Side-chain replacements in a nanobody against aspartate 1-decarboxylase

A lone phenylalanine stood out among the valine- and threonine-rich strands of the binding site on bacterial aspartate 1-decarboxylase. All structures and binding outcomes described here were predicted by computation, and none was measured in an experiment.

Target sequence: MLRKVCKGKLHRVRVTQADLNYMGSITLDPALMRAARIRPYEMVQITSLENGVIWHTYAIEGQENSGVVCLNGPPARHFQPGDHAIVLSLAWIDESEWEDFTASVVFVGDHNEITSVVTSRPFDGWQDGP

Starting nanobody: EVQLVESGGGLVQPGGSLTLSCAASGFTFSRYFMAWYRQAPGKKRELVAGVNIIGTKYYMDSVKGRFTISRDNAKNSVYLQMNSLRAEDTAVYYCAAIILGPGDTLIEYWGQGTLVTVSS

A model of the two together, with the target as the first chain:
């Protein structure tokens, strides 16, 4: 059985640009992508903390160590520079992968510089009821 | 009681090297993100280097190629090898242990810091 899981999360990143005149995607600093385990052209879920809009699109690489978080094309109507967002990296895992599954949560400062990357093993905290 | 004890700070000339050590106790060391942060006077504390529970290493851009973080889960210790030191590396360096708590909050433990001064 396959289960859809969150394998990576960019927690409360600041939107740096919104460009209606570009092809639809999210441009991310490759350092953020690697920390959240997002590869180029992977689909991501983006939630605005300012207005609650949920958007799905693919990620492309911006400039390394720039802190860039740019919403291109149609999503630029829902996100403005200075907004904060949550970006989820999703995956399908088989039931047999659950015990070894890890997820990474990336925390950033005011310029999207990485301040911590916390990796969890959810299986370790899983307990049966009484 | 959780304790993080840094050592290895001191005065060094530009181009020199130092090794910082952090000895940890009072928690399950292997489950924590271990990191070195630094704070210079009048500046915000910043992540210098970190290593997660699966061994992935993270470095701020200005220290890449000069600093190396390592952890030894058997000794409950984390190290920062600092080479090619520059005046801008002058700061108090803090060891930190960080784990994700309930509701995606951070539970953070901090050492008292060790001073690194790089001057001619």
């Amino acid at each position: 059985m396959l289960r859809k899981v969150c394998k990576g999360k960019l927690h409360r990143v600041r939107v740096t640009q919104a460009d209606l005149n570009y092809m639809g995607s999210i441009t991310l600093d490759p350092a953020l992508m690697r920390a959240a385990r997002i590869r180029p052209y992977e689909m991501v879920q983006i939630t605005s903390l300012e207005n609650g809009v949920i958007w799905h699109t693919y990620a492309i690489e911006g400039q390394e160590n720039s802190g860039v978080v740019c919403l291109n094309g149609p999503p630029a109507r829902h996100f403005q520079p200075g907004d904060h967002a949550i970006v989820l990296s999703l995956a399908w895992i088989d039931e047999s992968e659950w015990e070894d599954f890890t997820a990474s949560v990336v925390f950033v400062g005011d310029h999207n510089e990485i301040t911590s990357v916390v990796t969890s093993r959810p299986f370790d905290g899983w307990q049966d009821g009484p | 009681e959780v304790q993080l004890v840094e050592s290895g700070g001191g005065l060094v000339q530009p181009g020199g090297s130092l090794t910082l050590s952090c000895a940890a106790s009072g928690f399950t060391f292997s489950r924590y993100f271990m990191a070195w942060y630094r704070q210079a006077p009048g500046k915000k504390r910043e992540l210098v280097a970190g290593v997660n529970i699966i061994g992935t290493k993270y470095y701020m851009d200005s220290v890449k190629g000069r600093f190396t973080i390592s952890r030894d889960n058997a000794k409950n210790s984390v190290y920062l090898q600092m080479n090619s030191l520059r005046a801008e590396d002058t700061a108090v360096y803090y060891c930190a242990a960080i784990i994700l708590g309930p509701g995606d909050t951070l539970i953070e433990y901090w050492g008292q810091g060790t001073l690194v001064t790089v001057s001619s």

Residues were numbered sequentially along each chain, not by an antibody scheme. In the starting model, binder F33, L47, N52, I53 and Y58 lay along the target stretch from I114 to R121, while binder L100 and L106 rested against the phenylalanine, target F107. Binder K44, K64 and D104 formed salt bridges with target D110, E64 and K9, respectively.

Variant 1. Replacing I with L at position 98 in CDR3 gave higher predicted affinity than the starting design. The isoleucine had only grazed target S116 and V118, whereas the leucine settled against V118, possibly because its branch lies farther from the backbone. Binder L100 also gained contact with target V105, and binder L47 lost target I114. This variant became the current lead.

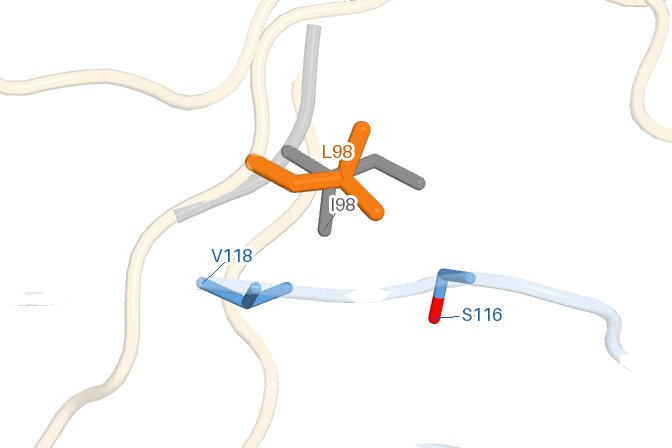
I to L at position 98 beside target S116 and V118, with the old side chain gray, the new one orange and target residues blue. Only one of the repeated predictions is pictured each time, with dashes for its possible hydrogen bonds; the text counts only contacts that most of the models share.

Variant 2. Three replacements, F to W at position 33 in CDR1 and D to W at 104 and L to Y at 106 in CDR3, made predicted affinity far lower. In the lead, binder F33 had touched target V117 and V118, D104 had paired with target K9, and L106 had touched target F107 and V118. No reliable pose emerged. Added bulk and the loss of a charge were both plausible causes, but could not be separated.

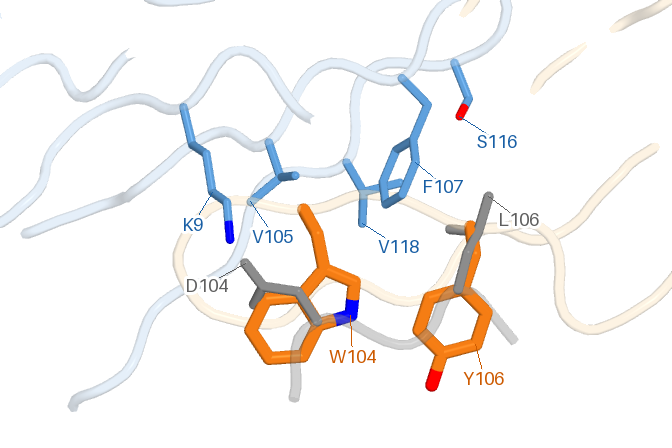
D to W at 104 and L to Y at 106, laid onto the earlier pose near target K9, F107 and V118.

Variant 3. With I to A at position 53 and T to D at 56 in CDR2, plus L back to I at 98, predicted affinity was higher. Binder I53 had spanned target T119, S120 and R121, and the alanine kept only T119. Position 56 made no lasting contact before or after, and position 98 stayed against target V118. Binder L47 regained target I114, while N52 lost target T119 and L100 lost target V105. These contacts did not readily explain the gain. All three replacements passed into the current lead.

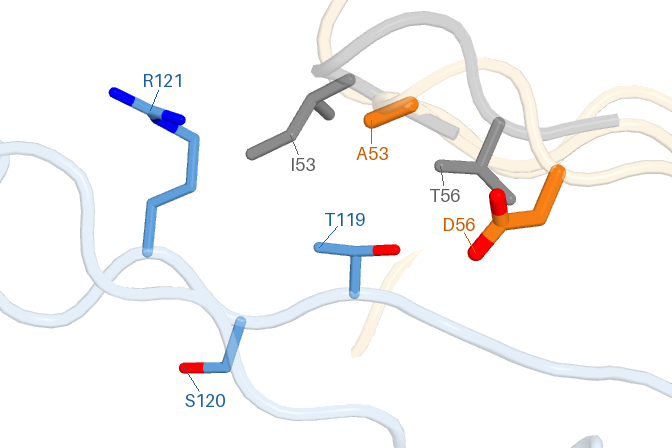
I to A at 53 and T to D at 56, with target T119, S120 and R121.

Variant 4. Predicted affinity was lower after F to Y at position 33, I to S at 54 in CDR2 and L to K at 106. In a shifted pose, binder Y33 hydrogen-bonded to the backbone of target V117 but left S116. Binder S54 met target R121, where I54 had brushed target T102 and T119. Binder K106 kept target F107, lost V118 and hydrogen-bonded to S116. The shift also put binder D61 near the like-charged target E64. The new hydrogen bonds apparently did not repay the lost packing and added repulsion.

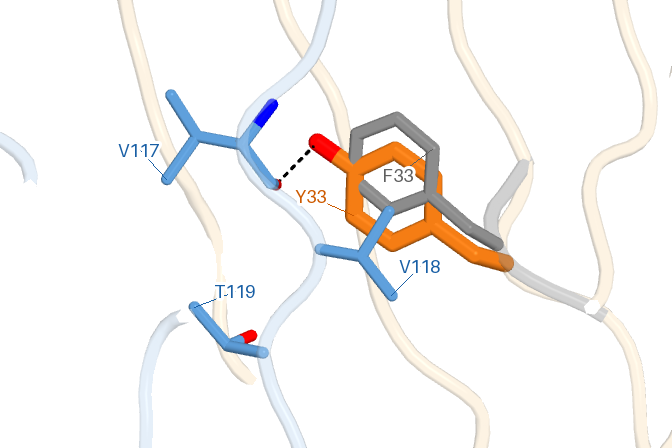
F to Y at position 33 near target V117, V118 and T119, with the old binder laid onto the new pose.

Variant 5. Combining F to L at position 33, Y to F at 58 in CDR2 and D to E at 104 left predicted affinity much lower. Binder F33 had covered target S116 through V118, Y58 had lain against target A35 and V117, and D104 had paired with target K9. The variant could not be placed with confidence, so it was unclear which of these conservative replacements mattered.

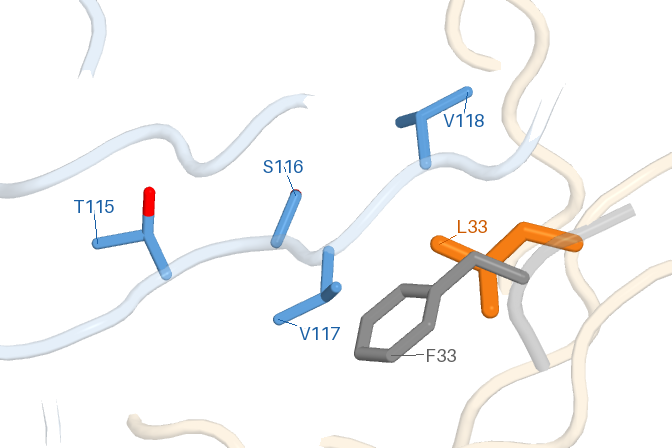
F to L at position 33, with target T115 through V118.

Variant 6. A single replacement, L to F at position 106, lowered predicted affinity sharply. The leucine had touched both target F107 and V118, but the ring reached only F107. A branched side chain probably fitted between the two better than a flat one. New contacts from other binder residues to target W126 and D128 did not compensate.

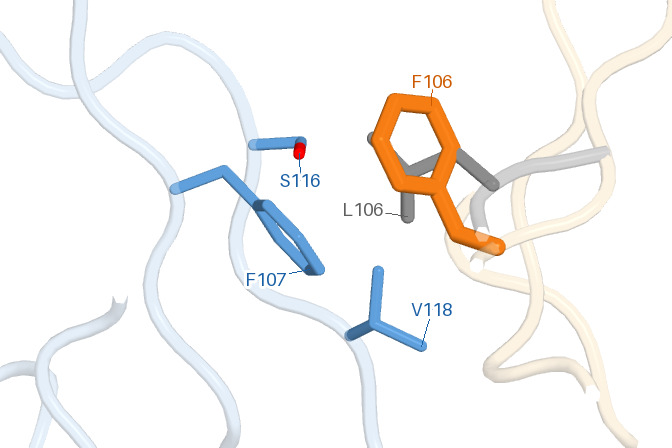
L to F at position 106, with target F107, S116 and V118.

Variant 7. Returning A to I at position 53 gave lower predicted affinity. Both side chains touched target T119, but binder F33, I98 and L106 all lost target V118, although L100 gained target V105. The larger residue may have eased the binder away from V118. This comparison suggested that the alanine had contributed to the gain in variant 3.

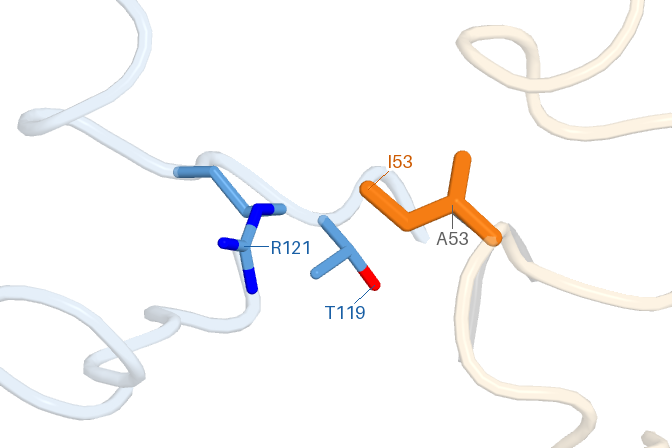
A to I at position 53, with target T119 and R121.

Variant 8. For A to V at position 53, predicted affinity was far lower. The valine kept target T119 and added R121, and binder N52 also reached T119, but L47 lost target I114 and L100 lost target V118. Like isoleucine, valine branches next to the backbone and seemed to disturb packing elsewhere. The contacts did not show why the smaller of the two cost more.

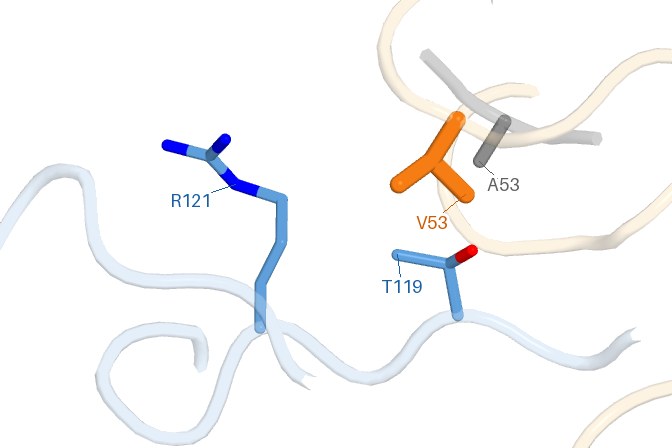
A to V at position 53, with target T119 and R121.

Variant 9. Together, F to L at position 33, I to V at 98 and I to V at 99 produced much lower predicted affinity. Binder F33 and I98 had both pressed on target V118, and I99 had skimmed it. No dependable pose was obtained, but three smaller side chains may have left that valine poorly covered.

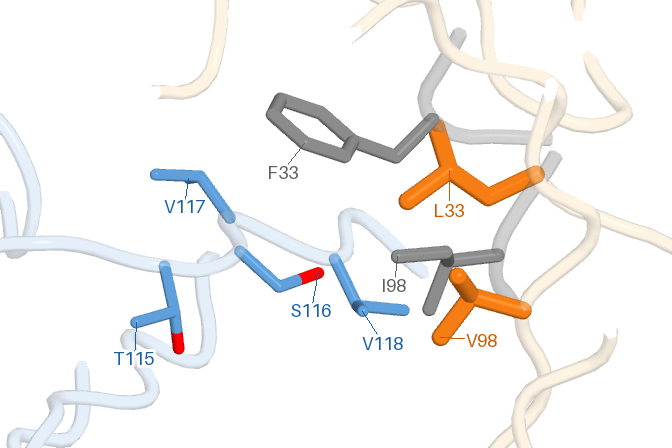
F to L at 33 and I to V at 98, with target T115 through V118.

Variant 10. The replacements Y to N at position 58, I to T at 98 and L to F at 106 brought predicted affinity far below that of the current lead. The original side chains had between them covered target A35, F107, V117 and V118, all nonpolar, and the new pose was uncertain. Two polar residues probably suited this surface poorly, although F106 had already been costly alone.

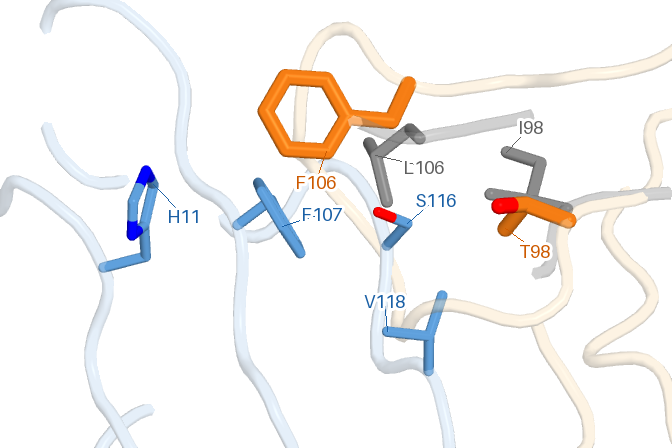
L to F at 106 and I to T at 98, laid onto the earlier pose near target H11, F107, S116 and V118.

Variant 11. On its own, F to Y at position 33 lowered predicted affinity. The tyrosine retained target S116 and V117 but lost V118, as did binder I98 and L106. Making room for the hydroxyl may have loosened this cluster, and new contacts with target P130 at the chain's end did not offset the loss.

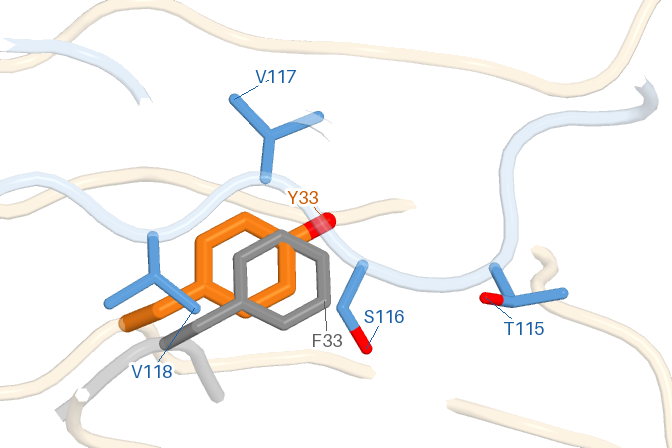
F to Y at position 33, with target T115 through V118.

Variant 12. After I to A at position 98, predicted affinity was much lower. The isoleucine had rested on target V118, and the alanine variant had no trustworthy pose. A methyl group was probably too short to fill that space.

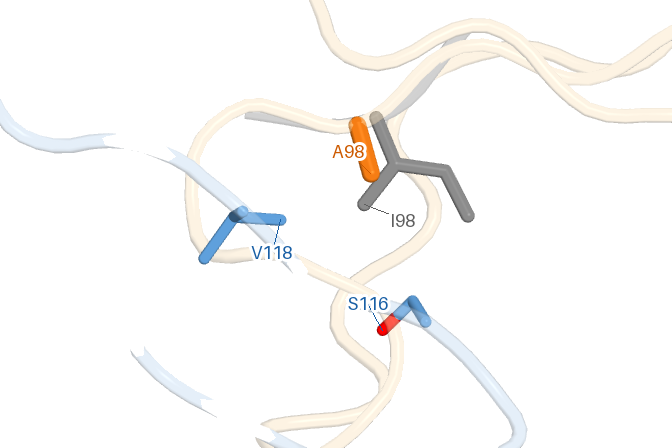
I to A at position 98, laid onto the earlier pose beside target S116 and V118.

Variant 13. Changing I to L at position 54 resulted in higher predicted affinity. The isoleucine had scarcely reached target T102 and T119, while the leucine lay against both, and binder N52 regained T119. Leucine's more distant branch may have met the threonines' methyl groups better. This replacement was carried forward in the current lead.

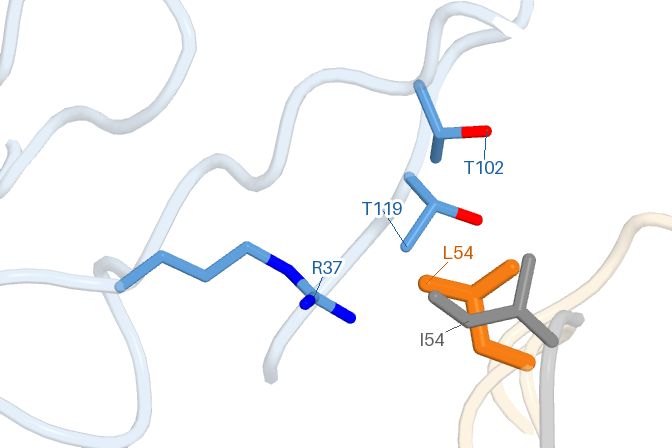
I to L at position 54, with target R37, T102 and T119.

Variant 14. With F to R at position 33, predicted affinity was far lower. The ring had spanned target S116 through V118, and no reliable placement was found for the arginine variant. Burying a charge against two valines would be expected to carry a heavy penalty.

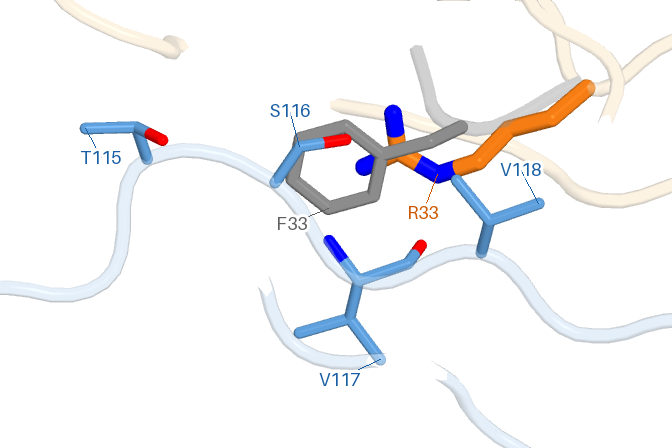
F to R at position 33, with target T115 through V118.

Variant 15. The replacement N to M at position 52 in CDR2 greatly lowered predicted affinity. The asparagine had touched target T119, whereas the methionine met V117. The salt bridge from binder K44 to target D110 disappeared, and contacts appeared with target Q127 and P130, suggesting that the longer side chain had unsettled the wider interface.

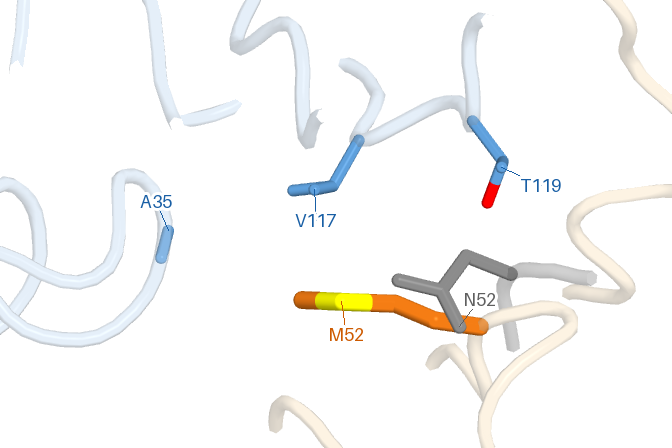
N to M at position 52, with target A35, V117 and T119.

Variant 16. Replacing I with Y at position 98 gave much lower predicted affinity. The isoleucine had touched target S116 and V118, and the tyrosine kept only S116. Binder L106 also lost V118, and binder N52 and L54 lost target T119. The ring was probably too large, and new hydrogen bonds from CDR1 to target G125 and D128 did not make up for it.

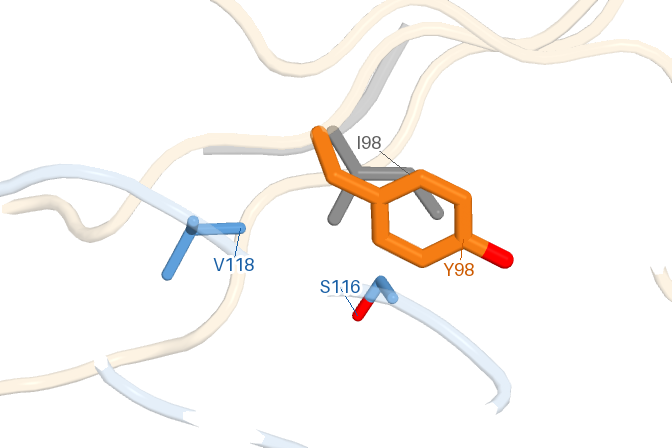
I to Y at position 98, with target S116 and V118.

Variant 17. When N to W at position 52, D to R at 56 and L to Y at 100 in CDR3 were combined, predicted affinity was far lower. Binder N52 had touched target T119, L100 had bridged target F107 and V118, and D56 had no stable partner. Without a credible pose, crowding by the two rings could not be distinguished from the charge reversal.

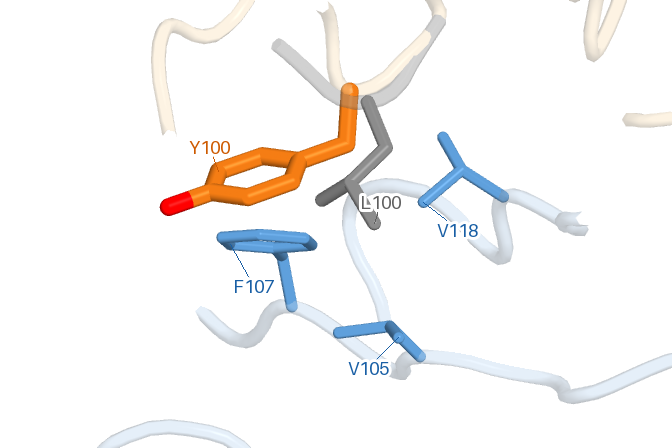
L to Y at position 100, laid onto the earlier pose near target V105, F107 and V118.

Variant 13 was the best design overall, with a confidently modelled interface and far higher predicted affinity than the start. It carried I to A at position 53, I to L at 54 and T to D at 56.

Final nanobody: EVQLVESGGGLVQPGGSLTLSCAASGFTFSRYFMAWYRQAPGKKRELVAGVNALGDKYYMDSVKGRFTISRDNAKNSVYLQMNSLRAEDTAVYYCAAIILGPGDTLIEYWGQGTLVTVSS

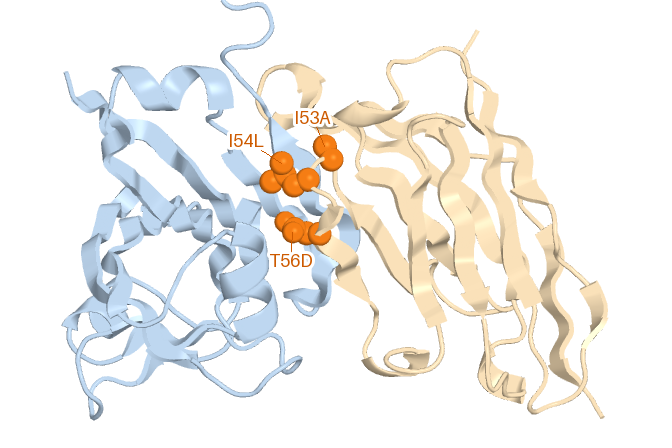
The final complex, with the target pale blue, the binder pale orange and the side chains that differ from the start as orange spheres.

The predictions favored a closely fitted nonpolar cluster around target V118 and F107. It consisted of phenylalanine at binder position 33, leucines at 100 and 106, and a medium aliphatic residue at 98, where leucine beat isoleucine in their only isolated comparison. Near target T119, they favored binder N52, a small A53 and L54, while binder D56 was never assessed alone. Binder L47 and Y58 extended the modelled packing, and Y37 hydrogen-bonded to the backbone of target T115. Binder R31, K44, K64 and D104 paired with target D124, D110, E64 and K9, although no variant isolated these supporting contacts. The predictions disfavored aromatic rings at binder positions 98 and 106, alanine at 98, a hydroxyl or positive charge at 33, methionine at 52, and valine or isoleucine at 53.